Target, the probable GTP-binding protein EngB from bacteria: MKITSAEFCKSAFESAHWPVDGRPEIAFLGRSNVGKSSLLNSLLHRKGLARTSNTPGRTQSISFFLINDSFYFVDLPGYGFAKVSKTMRSDWGKMAEDYLSQREQLALSIQLVDSRHKPSQLDLQLHEWLEFNQKAYLVVATKSDKLSSNELTKQMRVIDSVMPESRVISYSSQTGKGRDAVWSAIAKALS

Starting design, a 64-residue minibinder: DEEDIEEIKEALLERLRVLMSFLSDLMAGFGEAEDEEEREEAMEFIRRAIKRIKRAYRALEALQ

A model of the two together, with the target as the first chain:
């Protein structure tokens, strides 16, 4: 995918703030510090477009970035799912849970996991929720450059064993490895 | 290798815990179903959860 423009569009604090233009959306999900902002900037070849909030106590929001004037990247706050029932209970704000469950424009959810660690209970809860609700999703294992080749192979085996229904792509924002594979999946979801 | 196998066992046990929690929630929701269509949907979700639990358990068993 050739990126001709990438711009911050808005932050949403309630569902009334979500764009109403009908453009398809690609959502990015993951725990805090999984490398989500770095991955977003790497995918877009931009610096500092997506930022991690450093302000304690700030209200969580959903950020929309307009790409090629045609679709959105959607940056959800870091999660803490407690359960995967019909009524989700989590450390997330209600708006983030409502977005993921209700948003018709959501074409693909990209779940980020840290390749240096086995998937956490929260990562597994989100994975099972995506499967249960039949969402279109992809798993991306971030920070793969921090591991040796042998270590990465071992960690990908662990991830594959507990997420057998999903494709898992290893990604490095430092080297750009995995970028074409992620964009290929995004392009397929948009077509 | 034994270290890799132990790590996979631990990951599968955690996945089983998550799947068991899903099944418990689905069974509670089945008891709240108000019509046949809701009941059939709940049963399909329960069936899928049980299938995933069986698969995860067999994967764990194969590592013994």
């Amino acid at each position: 995918m050739k990126i001709t423009s990438a711009e911050f569009c808005k932050s949403a604090f309630e569902s009334a703030h979500w764009p109403v233009d009908g453009r398809p959306e690609i959502a990015f999900l993951g725990r805090s510090n999984v490398g989500k902002s770095s991955l977003l900037n790497s995918l877009l070849h931009r610096k500092g477009l997506a930022r991690t909030s450093n302000t304690p106590g700030r209200t969580q929001s959903i950020s929309f970035f307009l790409i090629n004037d045609s679709f959105y990247f959607v940056d959800l706050p870091g999660y803490g799912f407690a359960k995967v029932s019909k009524t989700m209970r989590s450390d997330w704000g209600k708006m983030a849970e409502d977005y993921l469950s209700q948003r018709e424009q959501l074409a693909l959810s990209i779940q980020l996991v840290d390749s240096r660690h086995k998937p956490s209970q929260l990562d597994l809860q989100l994975h099972e929720w995506l499967e249960f609700n039949q969402k279109a999703y992809l798993v991306v294992a971030t920070k793969s450059d921090k591991l040796s080749s042998n270590e990465l192979t071992k960690q990908m085996r662990v991830i594959d064993s507990v997420m057998p229904e999903s494709r898992v792509i290893s990604y490095s924002s430092q080297t750009g490895k995995g970028r074409d594979a992620v964009w290929s999946a995004i392009a397929k979801a948009l077509s | 290798d034994e270290e890799d196998i132990e790590e996979i066992k631990e990951a599968l046990l955690e996945r089983l815990r998550v799947l068991m929690s899903f099944l418990s929630d689905l069974m509670a929701g089945f008891g709240e179903a108000e019509d046949e269509e809701e009941r059939e949907e709940a049963m399909e979700f329960i069936r899928r959860a049980i299938k995933r639990i069986k698969r995860a358990y067999r994967a764990l068993e194969a590592l013994q």

The site lay mainly on two helical stretches of the target. One carried Gln121, Leu124, Gln125, the acidic Glu128 and Glu131, and the aromatic Trp129 and Phe132. The other ran from the basic Lys154 and Arg157 to Val158 and Val162, with Pro164 and Glu165 in the loop beyond.

All structures were predicted, and each effect rests on a computed assessment of the interface rather than a measurement. Each round was compared with the reference, the best design up to that point. At first this was the starting design, which could not be placed reliably on the target.

## Round 1: R15L/R52K

The mutations changed Arg15 in the binder's first helix and Arg52 in its second, neither of which had assignable contacts. In predicted binding, the pair underperformed the reference and was dropped. The variant also lacked a dependable pose, so no contacts explained the result.

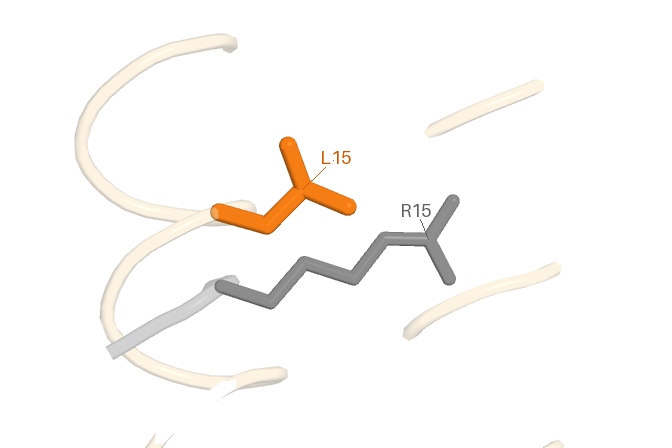
R15L with the old binder laid onto the new pose, the old side chain gray and the new one orange; target residues, blue in close-ups, are too distant to be drawn here. These views use one predicted model apiece and draw its polar contacts as dashes; only those that persist from model to model count as bonds in the text.

## Round 2: G29Q/R52K

R52K was next paired with a mutation of binder Gly29, in the first helix, again with no known contacts to lose. G29Q/R52K was favorable for predicted binding and became the reference.

The binder now had a defined position. Its Lys52 formed salt bridges with target Glu128, Glu131 and Glu165 and lay against Phe132, while binder Gln29 made no consistent contact. Lysine suits such a spot, offering a charged tip to the acids and a hydrocarbon stem to the ring. Still, neither mutation was tried alone, so the gain belonged to the pair.

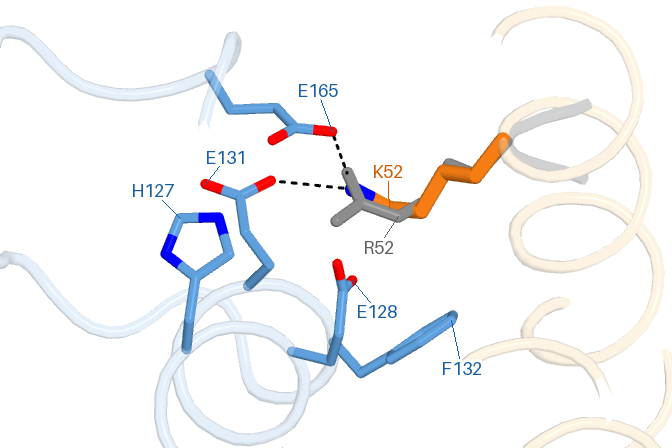
R52K with target His127, Glu128, Glu131, Phe132 and Glu165.

## Round 3: D4R

Binder Asp4, early in the first helix, rested against target Lys154 and formed salt bridges with it and Arg157. Applied to this binder, D4R was predicted to be detrimental to binding, and Asp4 stayed. The variant had no reliable pose, plausibly because it brought a positive charge up to two others.

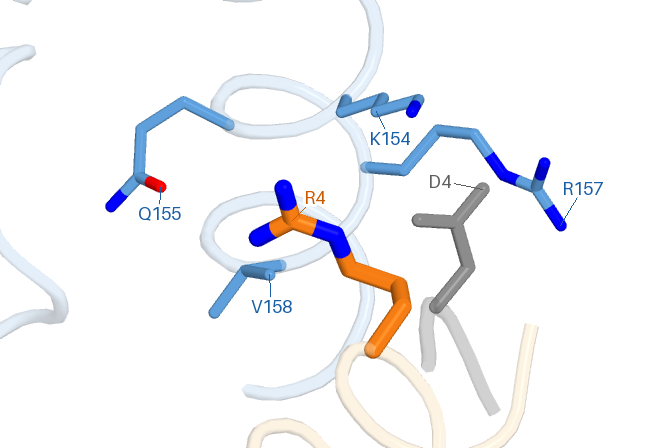
D4R with target Lys154, Gln155, Arg157 and Val158.

## Round 4: D1E/L19I

Asp1, at the binder's tip, had no lasting partner, while Leu19 in its first helix sat against target Glu128 and Phe132. When D1E/L19I was introduced, modelled binding weakened sharply, and the pair was discarded. The binder's placement became uncertain. Isoleucine branches nearer the backbone than leucine and may have fitted poorly, but its effect could not be separated from that of D1E.

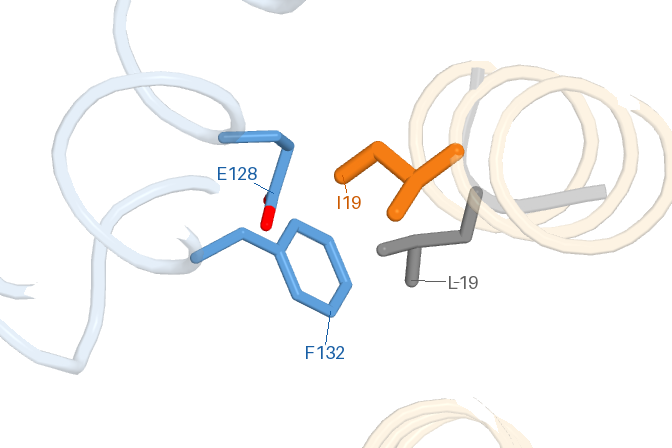
L19I, with the variant laid onto the earlier design's pose, beside target Glu128 and Phe132.

## Round 5: F22A

Phe22, in the binder's first helix, nestled against target Gln125, Glu128, Trp129 and Phe132. With F22A on the binder, predicted binding was down against the reference, so Phe22 was retained. No clear pose remained. Alanine's methyl group probably left bare a surface that the ring had covered.

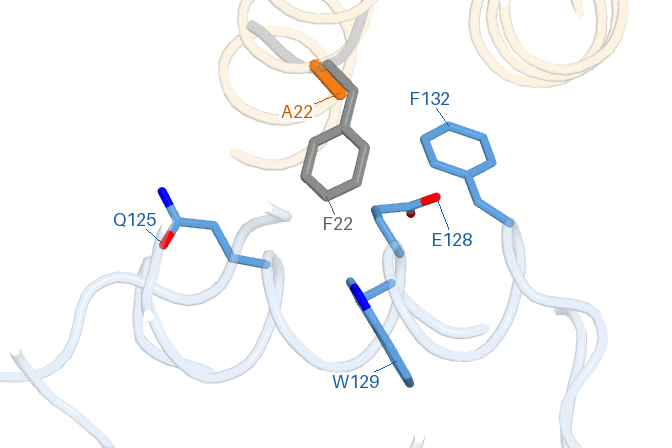
F22A with target Gln125, Glu128, Trp129 and Phe132.

## Round 6: L12I/K52Y

Binder Leu12, in the first helix, grazed target Ser161 and Val162, and binder Lys52 engaged the three glutamates and Phe132. In the prediction, L12I/K52Y underperformed the reference by a wide margin and was set aside. The variant could not be positioned with confidence. Losing the lysine's charge was a likely cause, though L12I may have contributed.

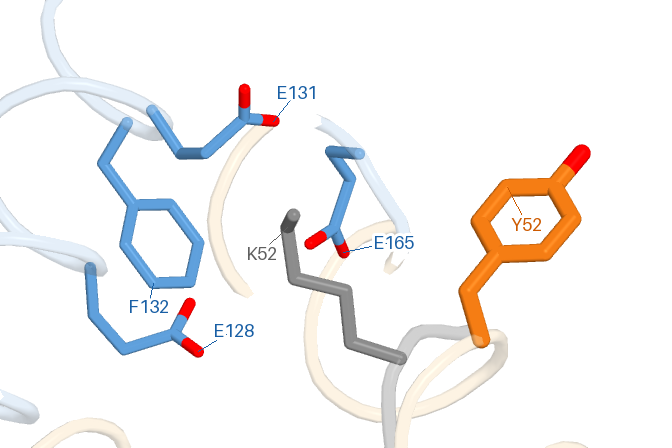
K52Y, with the variant laid onto the earlier design's pose, beside target Glu128, Glu131, Phe132 and Glu165.

## Round 7: F45L

Phe45, in the binder's second helix, only brushed target Phe132. F45L was favorable for computed binding and was carried forward.

Leu45 made light contact with target Ser85 and Phe132, and binder Lys52 lost its salt bridge to Glu128. These contacts did not explain the gain, although a smaller side chain may have let the helix settle more comfortably.

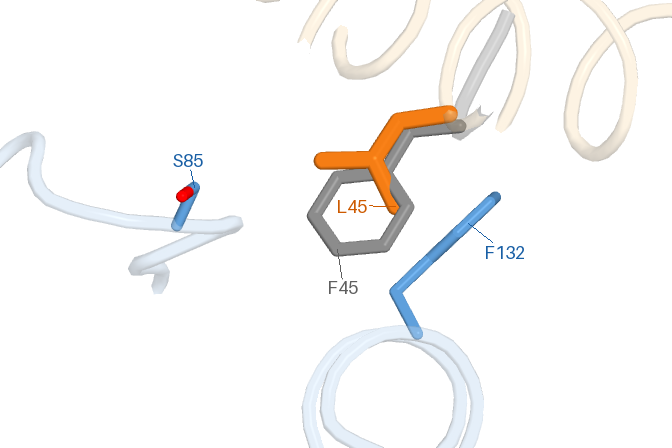
F45L with target Ser85 and Phe132.

## Round 8: F22Y

Binder Phe22 now touched target Val84 as well as Gln125, Glu128, Trp129 and Phe132. Applied here, F22Y was predicted to be detrimental to binding and was not kept. Of those partners, Tyr22 retained only Phe132. The added hydroxyl may have made the ring too long or too polar to sit as before.

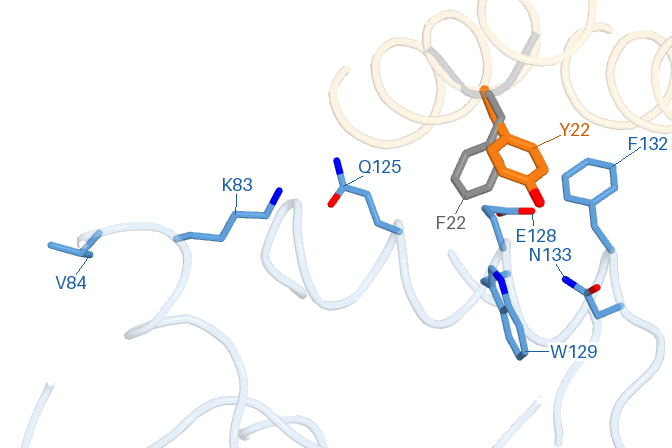
F22Y with target residues including Val84, Gln125, Glu128, Trp129 and Phe132.

## Round 9: K52A

Binder Lys52 paired with target Glu131 and Glu165 and leaned on Phe132. When K52A was introduced, predicted binding weakened, so the lysine stayed. The variant had no trustworthy pose. This single mutation suggested that the lysine itself mattered, presumably through its charge, its long stem or both.

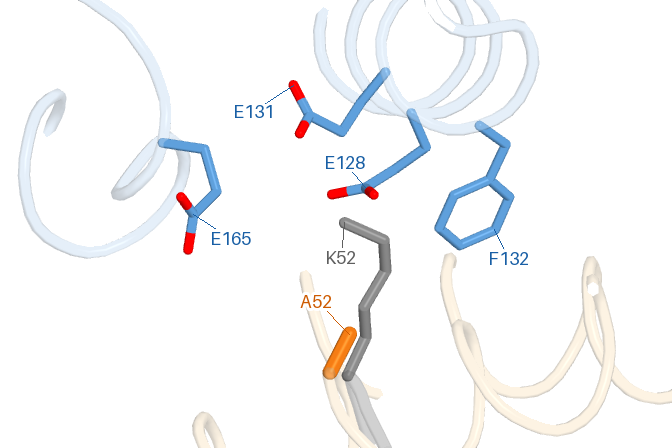
K52A with target Glu128, Glu131, Phe132 and Glu165.

## Round 10: A11L

Ala11, in the binder's first helix, made glancing contact with target Val158 and Val162. With A11L on the binder, computed binding was far down against the reference, and the mutation was dropped. The pose was no longer well defined. Light contact need not mean spare room, and leucine probably crowded the target surface.

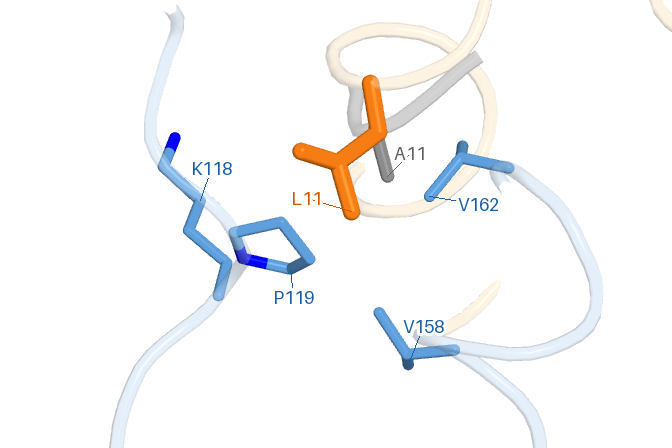
A11L with target Lys118, Pro119, Val158 and Val162.

## Round 11: A49E

Binder Ala49, in the second helix, sat directly against target Phe132. In modelled binding, A49E greatly underperformed the reference and was discarded. No reliable placement emerged. Glutamate likely forced bulk and charge against a nonpolar ring, with the target's acidic Glu128 close by.

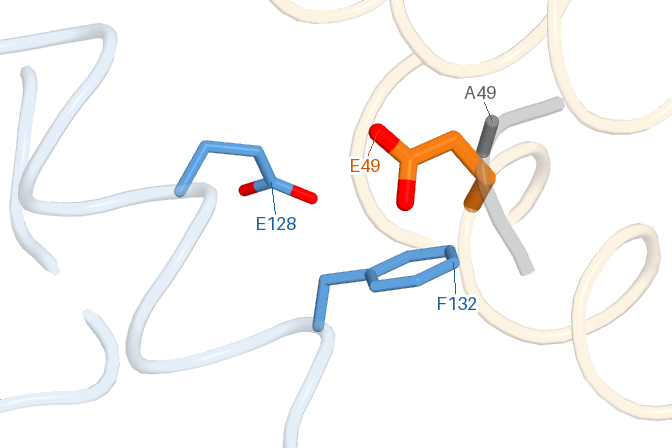
A49E with target Glu128 and Phe132.

## Round 12: V18R

Val18, in the binder's first helix, lay against target Leu124 and Gln125. V18R was strongly unfavorable for predicted binding, and valine remained. The arrangement of the complex became uncertain. A long, charged arginine was probably hard to accommodate where a compact hydrophobic group had fitted.

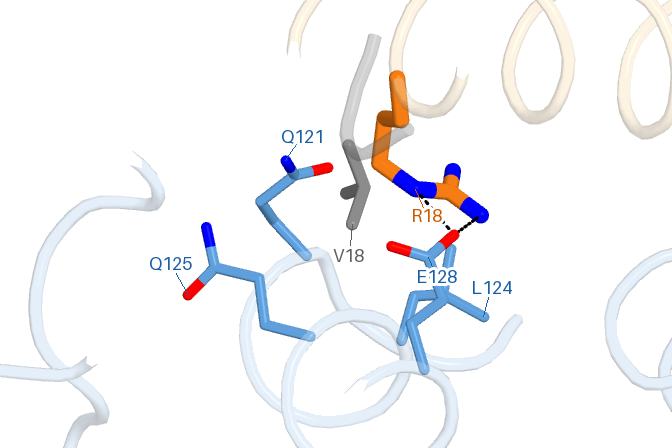
V18R with target Gln121, Leu124, Gln125 and Glu128.

## Round 13: L26F

Binder Leu26, a helical turn beyond Phe22, contacted target Val84. Applied to this binder, L26F was predicted to be highly beneficial for binding, and the variant became the reference.

Phe26 rested on target Phe132 instead of Val84, and binder Leu45 now packed properly against that ring too. The gain plausibly came from enclosing Phe132 more fully between the two binder helices.

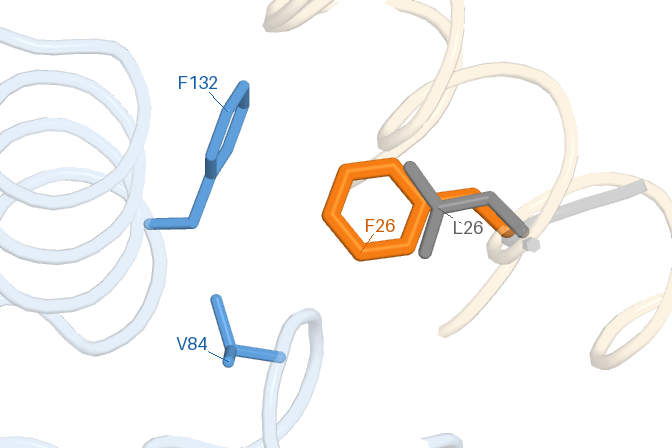
L26F with target Val84 and Phe132.

## Round 14: E36G

Glu36, in the binder's second helix, had no persistent contact with the target. When E36G was introduced, expected binding weakened greatly, and the mutation was left behind. The variant lacked a clear pose, which interface contacts could not explain. Glycine favors a flexible backbone and may have destabilized the helix.

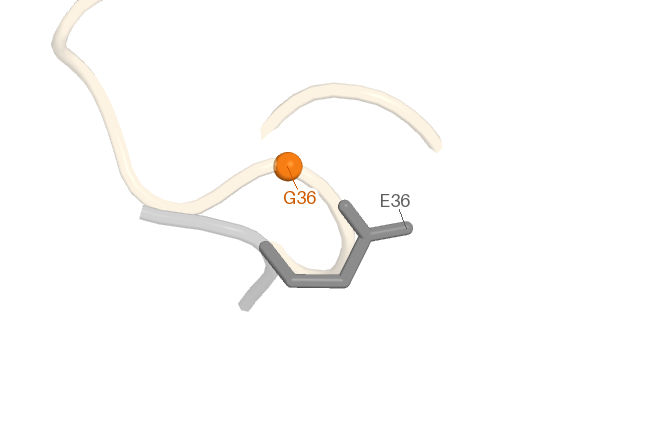
E36G, with the variant laid onto the earlier design's pose and no target residue near enough to draw.

## Round 15: I8Q

Binder Ile8, in the first helix, leaned against target Val158. With I8Q on the binder, predicted binding was about flat, and the reference kept Ile8. Gln8 touched the same valine, suggesting that its methylene groups could stand in for isoleucine at this position.

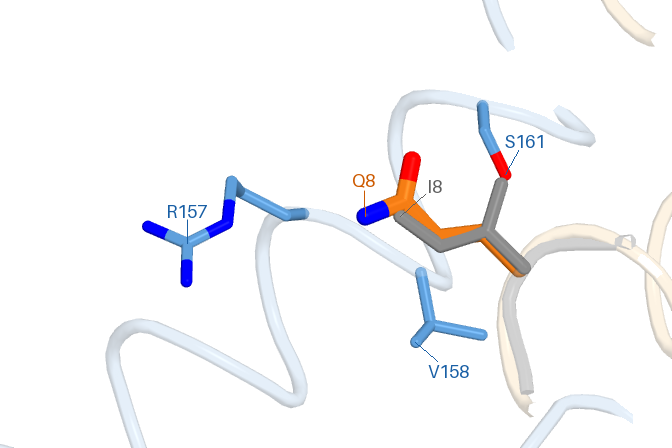
I8Q with target Arg157, Val158 and Ser161.

## Round 16: F22Y

F22Y was tried again, now with Phe26 in the binder and with Phe22 contacting target Gln125, Glu128, Trp129 and Phe132. In predicted binding, it underperformed the reference and was dropped.

This time Tyr22 kept those partners and added a hydrogen bond to the backbone of target Gln125, so the contacts alone did not explain the loss. In both rounds with tyrosine, the cost of accommodating a hydroxyl and removing it from water may have exceeded any return.

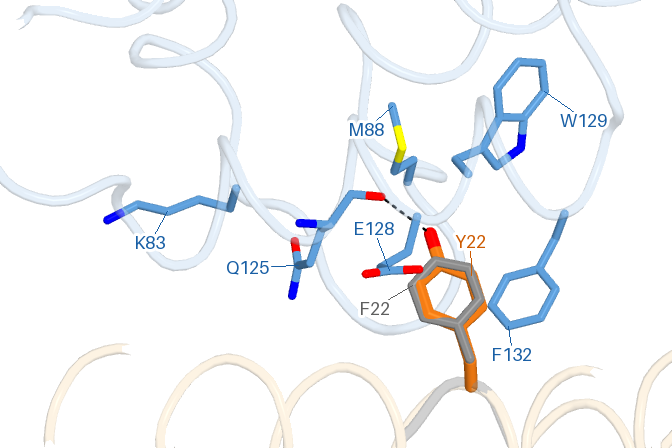
F22Y with target Lys83, Met88, Gln125, Glu128, Trp129 and Phe132.

## Round 17: D4L

Binder Asp4 at this stage lay against target Lys154 and formed a salt bridge with it. D4L was favorable for modelled binding and was adopted.

Leu4 packed against target Lys154 and Arg157, probably along their hydrocarbon stems. Taken with D4R, this suggested that the position did not need a negative charge but was poorly suited to a positive one.

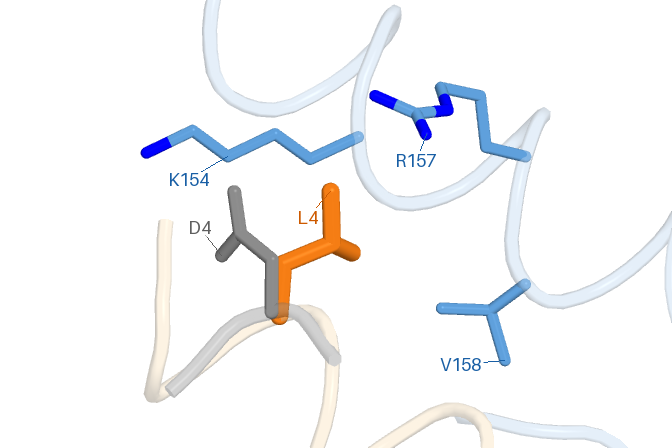
D4L with target Lys154, Arg157 and Val158.

## The resulting design

The best design overall came from round 17 and carried D4L/L26F/G29Q/F45L/R52K: DEELIEEIKEALLERLRVLMSFLSDFMAQFGEAEDEEEREEAMELIRRAIKKIKRAYRALEALQ

Its predicted binding was far better than that of the starting design, and its interface was modelled with confidence.

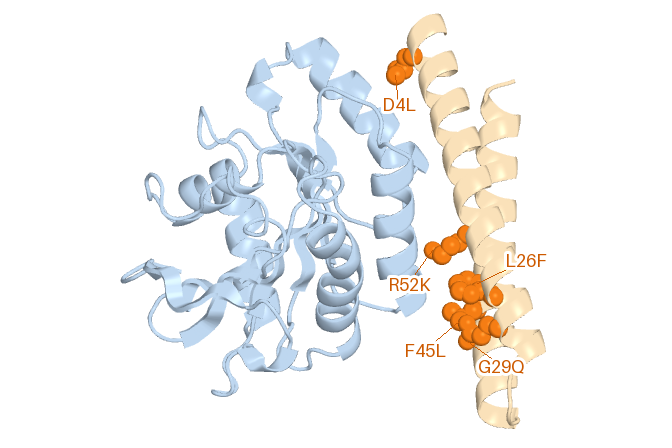
The whole final complex, with the target pale blue, the binder pale orange and the side chains that differ from the start as orange spheres.

## What the target wanted from a binder

The predictions favored a nonpolar enclosure for target Phe132, built from binder Leu19, Phe22 and Phe26 on one helix and Leu45 and Ala49 on the other. Size preferences were local: phenylalanine beat leucine at position 26, while leucine beat phenylalanine at 45. Hydrophobic contact continued along the first helix, with binder Val18 on target Leu124, Leu12 on Val162, Ile8 on Val158, and Leu4 on Lys154 and Arg157. Position 8 also accepted glutamine.

They also favored a long, positive side chain at binder position 52, facing target Glu131 and Glu165. The final model had further salt bridges from binder Arg15 to target Glu128 and Glu165, binder Glu10 to Lys118, and binder Asp1 to Lys154, though none of these was tested alone.

The binder changes that the predictions disfavored were arginine at 4 or 18, leucine's bulk at 11, alanine or tyrosine at 22, glutamate at 49 and loss of the lysine at 52. They also strongly disfavored glycine at helical position 36, even though the glutamate it replaced had no steady partner on the target.